# Shaping a minibinder to fit a CcdB family protein

Our target was a CcdB family protein from Sphingomonas sp.: MAQFDAVKLRSGEFVVVLQSDLVDYLPTRLVAPLVPIDEAPSKVDRLNPIVTIDGRQYLIAVHLAATVPARQIGPTEMMLRDYDFMIKAALDILISGF

We began with this 64-residue minibinder: SEERERLILLKYARATVAHLYKKNGGRLPSFEEFREVFKNFAPDISEEDARYYYEEAIEWLRSQ

Let's get our bearings. The site combined a target helix, carrying F85, M86, A89, A90, D92 and I93, with a loop running through R46, P49 and I50, and the terminal F98. The binder's first helix lay against the target helix, while its second reached F85, M86 and the loop. Every structure and binding effect here was computed, and none was measured.

## The two helices at the interface

The first variant was T16->H + F41->L. In the binder's first helix, T16 only brushed target F85; in its second, F41 rested against target P49, F85 and M86. The pair ranked worse than the start, with no reliable pose. Histidine may have crowded the interface, or leucine fitted poorly, but we cannot separate the two.

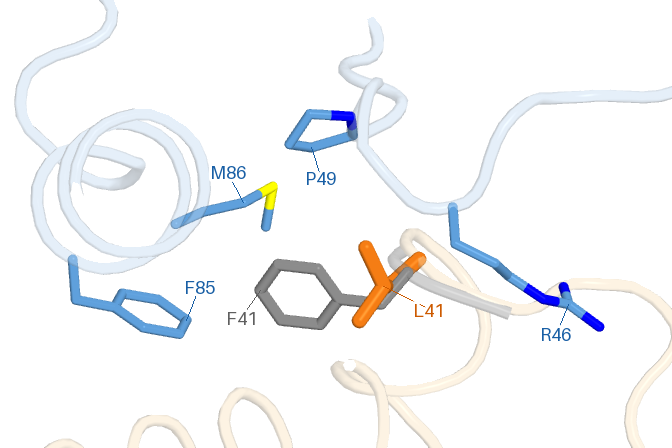
F41->L, overlaid on the earlier pose, with the old side chain gray, the new one orange, and target R46, P49, F85 and M86 blue. In every panel, a dashed line is a polar contact in that particular model; the text goes by what most predictions agree on, which may be fewer bonds.

Next came L7->S + A15->Y, both in the first helix, where L7 grazed target F98 and A15 grazed target F85 and A89. Predicted affinity fell, and the binder could not be placed confidently. Perhaps tyrosine needed more room than the facing helix allowed.

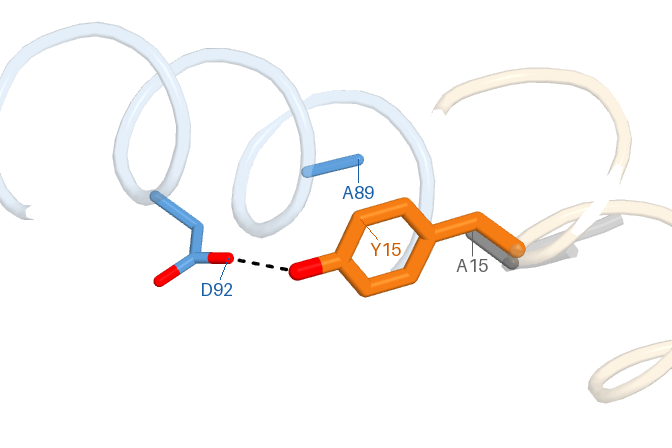
A15->Y beside target A89 and D92.

Now consider Y12->D + D44->Y. Binder Y12 hydrogen-bonded to the backbone of target R46 and covered target A89, A90 and I93, while D44, in a binder loop, had no steady partner. This variant ranked far worse and gave no dependable pose. The likelier culprit was a short, charged side chain replacing a ring on a nonpolar surface.

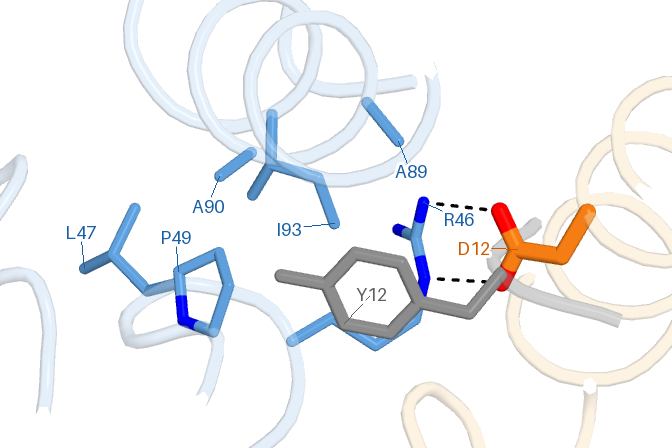
Y12->D among target R46, A89, A90 and I93.

E5->L + Y12->F changed that same tyrosine, along with a first-helix glutamate that formed a salt bridge to target R46. Predicted affinity dropped. L5 still touched R46, and F12 still covered target A89, A90 and I93, but the salt bridge and the tyrosine's hydrogen bond were gone. Packing apparently did not make up for them.

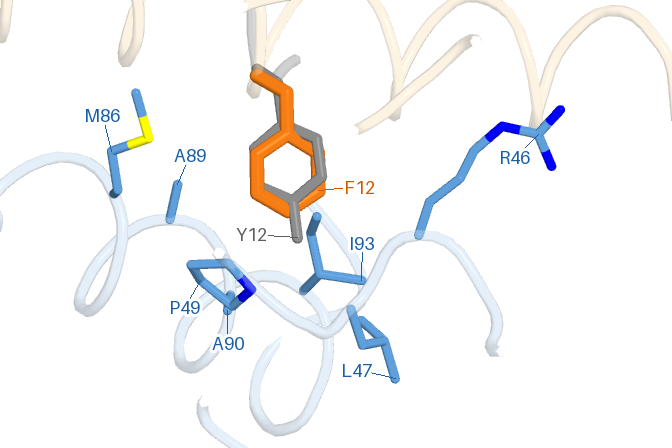
Y12->F with target R46, M86, A89, A90 and I93.

Still on the starting design, L9->N + F41->M replaced a first-helix leucine that skimmed target R46 and the ring lying against target P49, F85 and M86. Predicted affinity rose, and this became the working design. N9 hydrogen-bonded to target R46, binder I8 gained contact with that arginine, and M41 settled against target M86. Either the new polar bond or methionine's flexibility could have helped.

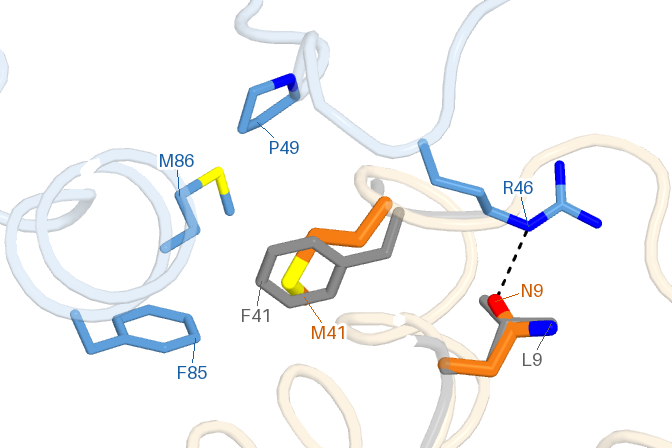
L9->N + F41->M with target R46, P49, F85 and M86.

## Around target R46 and I93

R4->K + I8->V took us toward the beginning of the first helix. R4 had no consistent contact, while I8 lay against target R46 and I93. The result ranked far worse, with an uncertain pose. Both substitutions look conservative, but valine is a carbon smaller and may have left a gap.

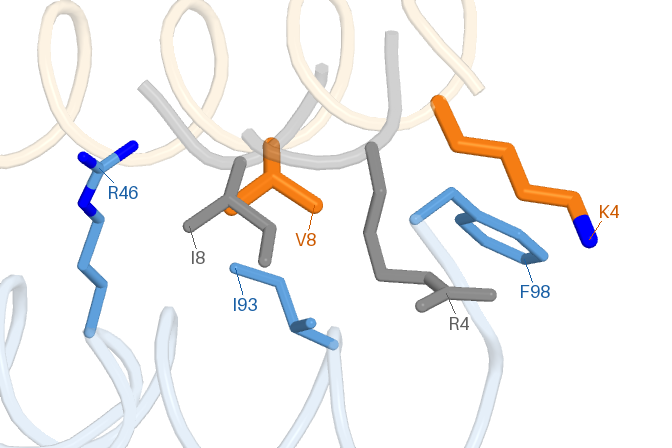
R4->K + I8->V near target R46, I93 and F98.

E5->D + A18->S shortened the acid paired with target R46 and added a hydroxyl at a first-helix position without steady contact. It ranked better, and both substitutions were carried forward. Yet D5 only grazed R46, S18 found no regular partner, and binder Y12 lost its packing against R46. These contacts did not explain the gain.

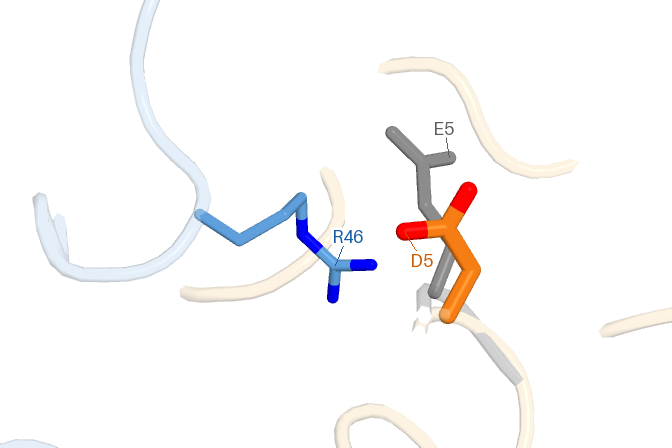
E5->D beside target R46.

What about D5->E + I8->L? At this point D5 hardly reached target R46, and I8 touched both R46 and target I93. Predicted affinity fell sharply, even though E5 recovered the salt bridge and L8 kept both neighbors. Leucine's different branching may have fitted less well, and undoing the aspartate may have contributed.

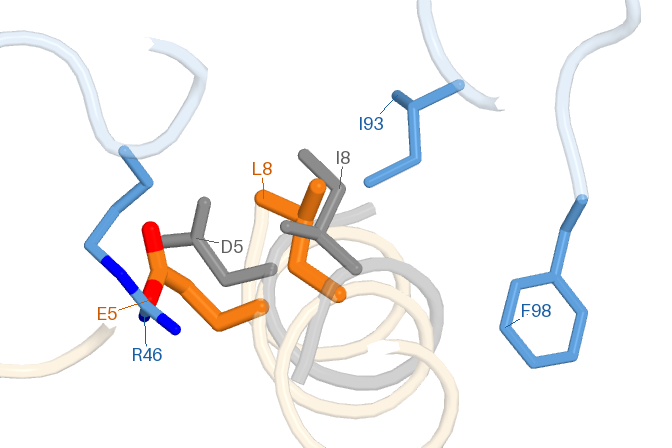
D5->E + I8->L with target R46, I93 and F98.

I8->V + A42->E altered the same isoleucine and a binder loop alanine that brushed target R46. This ranked far worse. E42 made a salt bridge to R46, but V8 no longer reached target I93. Binder H19 and V37 also left target F85, though A15 and S18 now met it, and binder N40 lost its backbone hydrogen bond to target I50. An extra charge pair seemingly could not offset the disturbed fit.

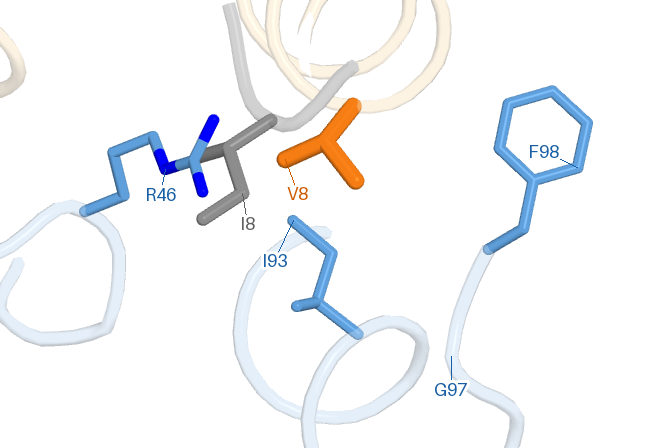
I8->V among target R46, I93, G97 and F98.

## The surface around target F85 and M86

Over on the second helix, we had N40->V + M41->F. N40 shared a backbone hydrogen bond with target I50 and touched I50 and M86; M41 made a backbone hydrogen bond to target R46 and also touched M86. Predicted affinity dropped steeply. V40 kept M86 and F41 met target F85 and M86, but both hydrogen bonds vanished, as did binder P43's contact with I50. The hold on the target loop had probably loosened.

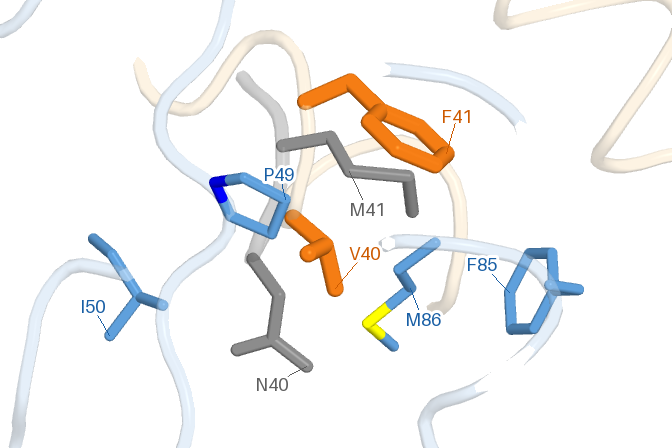
N40->V + M41->F with target P49, I50, F85 and M86.

L7->T + A15->Q replaced a leucine now resting on target F98 and the alanine just touching target F85 and A89. The variant ranked far worse and had no trustworthy pose. As before, a polar residue at binder position 7 came with a larger one at 15, so lost packing and crowding were both plausible.

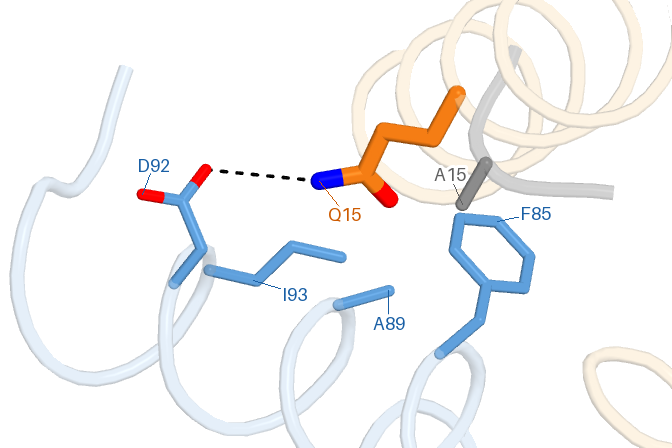
A15->Q facing target F85, A89, D92 and I93.

In A13->S + H19->V, both on the first helix, the alanine had no steady contact and the histidine leaned on target F85. Predicted affinity rose, giving us a new working design in a shifted pose. V19 lay against target D82 and Y83. Binder A15 gained target F85, Y12 traded packing on target A90 for M86, and R4 hydrogen-bonded to the backbone of target G97, while binder K11 lost packing on target D92 and I93. The smaller valine may have let the whole helix resettle.

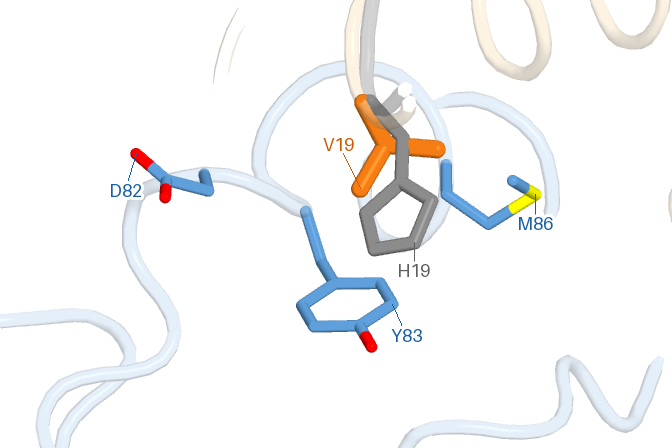
H19->V, with the old binder overlaid on the new pose, beside target D82, Y83 and M86.

## Along the binder's first helix

D5->Y + K11->R involved two salt bridges: D5 now paired with target R46, and K11 with target D92. K11 also hydrogen-bonded to the backbone of target F98. This pair ranked far worse, leaving the pose unresolved. Tyrosine removed a complementary charge, and arginine, although still positive, may not have matched lysine's geometry.

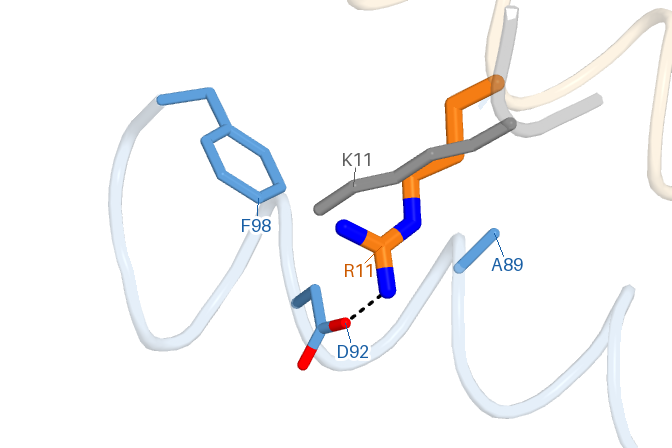
K11->R near target A89, D92 and F98.

Then came Y12->W + S18->R. Y12 hydrogen-bonded to the backbones of target R46 and A90 and nestled among R46, M86, A89 and I93; S18 skimmed target F85. Predicted affinity fell a long way. W12 touched target P49, M86, A89 and A90 but made neither hydrogen bond. R18 gained a salt bridge to target D84 and contact with F85, while binder K22 lost its own bridge to D84. The larger ring probably disrupted a close fit, and the new bridge merely replaced another.

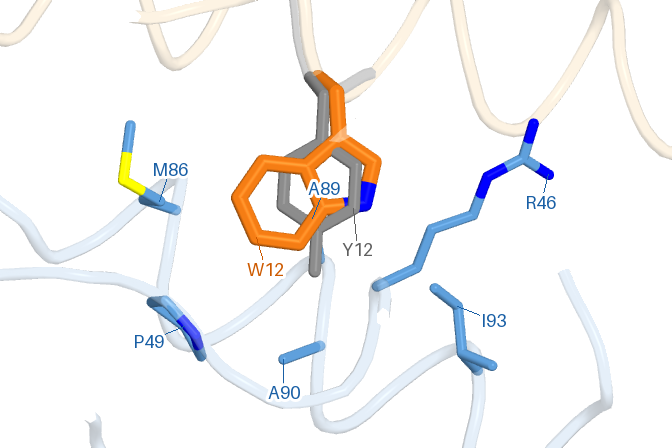
Y12->W among target R46, P49, M86, A89, A90 and I93.

I8->D + Y12->I changed that tyrosine together with its neighbor one turn away, which touched target R46, I93 and F98. The design ranked far worse and could not be reliably positioned. Putting a charge against nonpolar residues while removing tyrosine's ring and hydroxyl probably undermined the center of the interface.

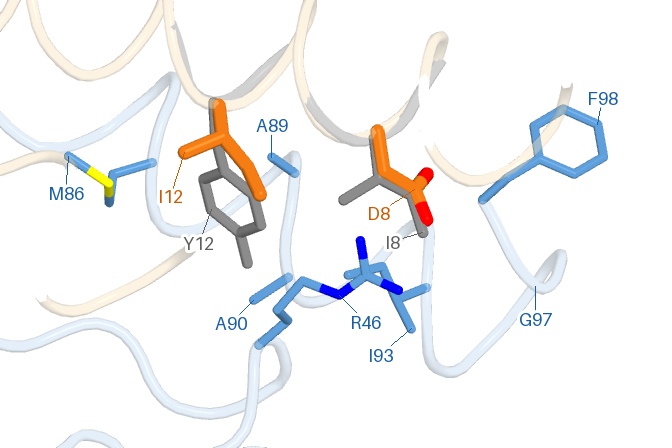
I8->D + Y12->I, overlaid on the earlier pose, with target R46, M86, A89, A90, I93 and F98.

With R4->Q + I8->F, that isoleucine changed alongside R4, which bonded to the backbone of target G97 but sat near the like charge of target R46. We saw a large fall in predicted affinity, and no convincing pose. Any relief from repulsion was perhaps outweighed by an oversized ring or a lost hydrogen bond.

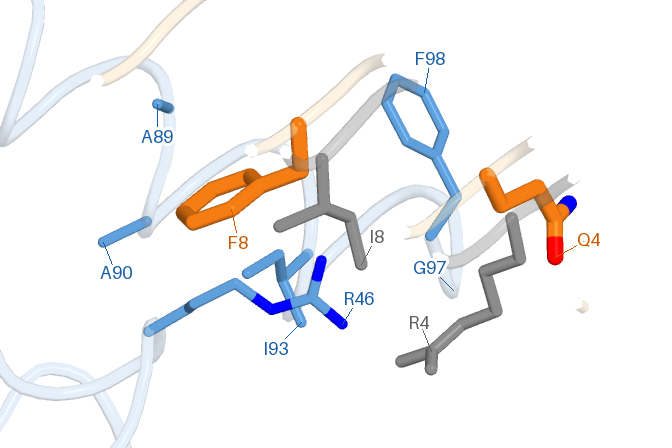
R4->Q + I8->F near target R46, I93, G97 and F98.

R4->H + D5->M replaced both the arginine bonded to target G97 and the aspartate paired with target R46. It ranked far worse, and its placement was uncertain. These polar contacts may together have secured that end of the helix.

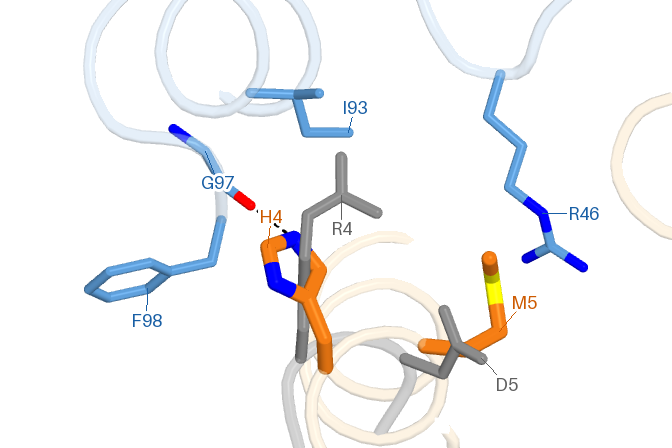
R4->H + D5->M with target R46, I93, G97 and F98.

## The target's flanking loops

D5->A + M41->K changed the acid paired with target R46 and the methionine now lying against target R46 and P49. Predicted affinity fell heavily, and no reliable pose emerged. Both substitutions made the binder more positive near R46, which plausibly repelled it.

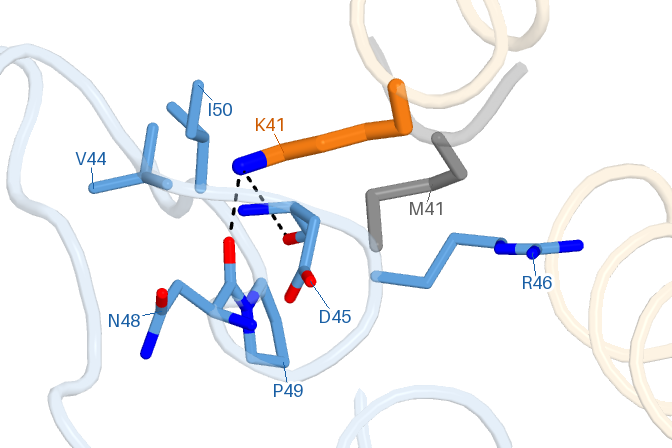
M41->K beside target D45, R46, N48, P49 and I50.

In K22->R + N40->A, the first-helix lysine had touched target D82 and formed a salt bridge with D84, while N40 had rested on target I50. The variant ranked worse. R22 kept those contacts, reached target F85 and hydrogen-bonded to the backbones of target R81 and D82. However, A40 had no steady contact, and binder M41 lost target P49. Losses at one loop apparently outweighed gains at the other.

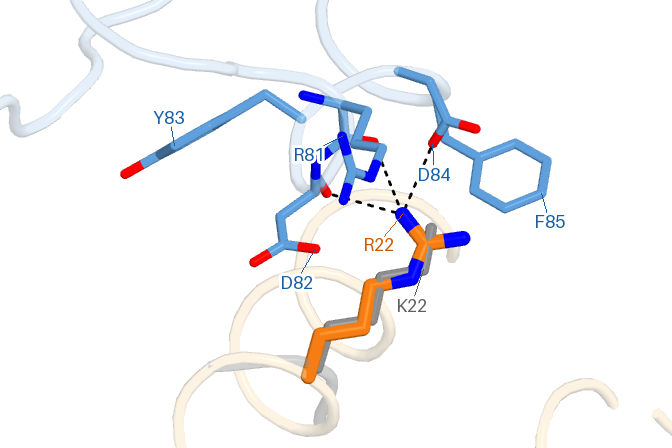
K22->R with target R81, D82, Y83, D84 and F85.

## The interface as a whole

The best design carried E5->D + L9->N + A13->S + A18->S + H19->V + F41->M. It ranked far better than the start, and its interface was predicted with confidence.

Here is its sequence: SEERDRLINLKYSRATVSVLYKKNGGRLPSFEEFREVFKNMAPDISEEDARYYYEEAIEWLRSQ

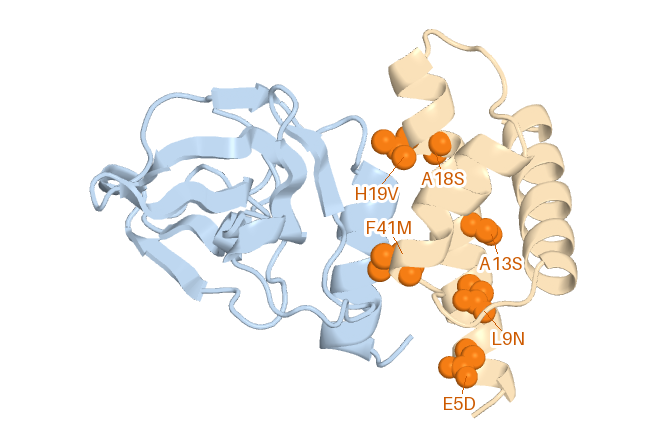
The final complex, with the target pale blue, the binder pale orange, and side chains that differ from the start as orange spheres.

So what did this target want from a binder? Substitutions came in pairs, so lessons about single positions remain inferences. At the center, the predictions favored isoleucine at binder position 8, fitted against target R46, I93 and F98, and tyrosine at 12, combining nonpolar packing with hydrogen bonds to the target backbone. Every variant that changed either ranked worse.

Around them, the predictions favored binder R4 reaching target G97, and binder D5, K11 and K22 pairing with target R46, D92 and D84, respectively. They also favored leucine at binder position 7, a small alanine at 15, a compact valine at 19, and asparagine at 40 with flexible methionine at 41 against the target loop. Binder K23 and W60 met target Y83 and F85, but were never varied.

The predictions argued against resizing or charging the central pair, adding bulk at binder position 15, making positions 5 and 41 more positive, and giving up the target's P49 and I50 for contacts elsewhere.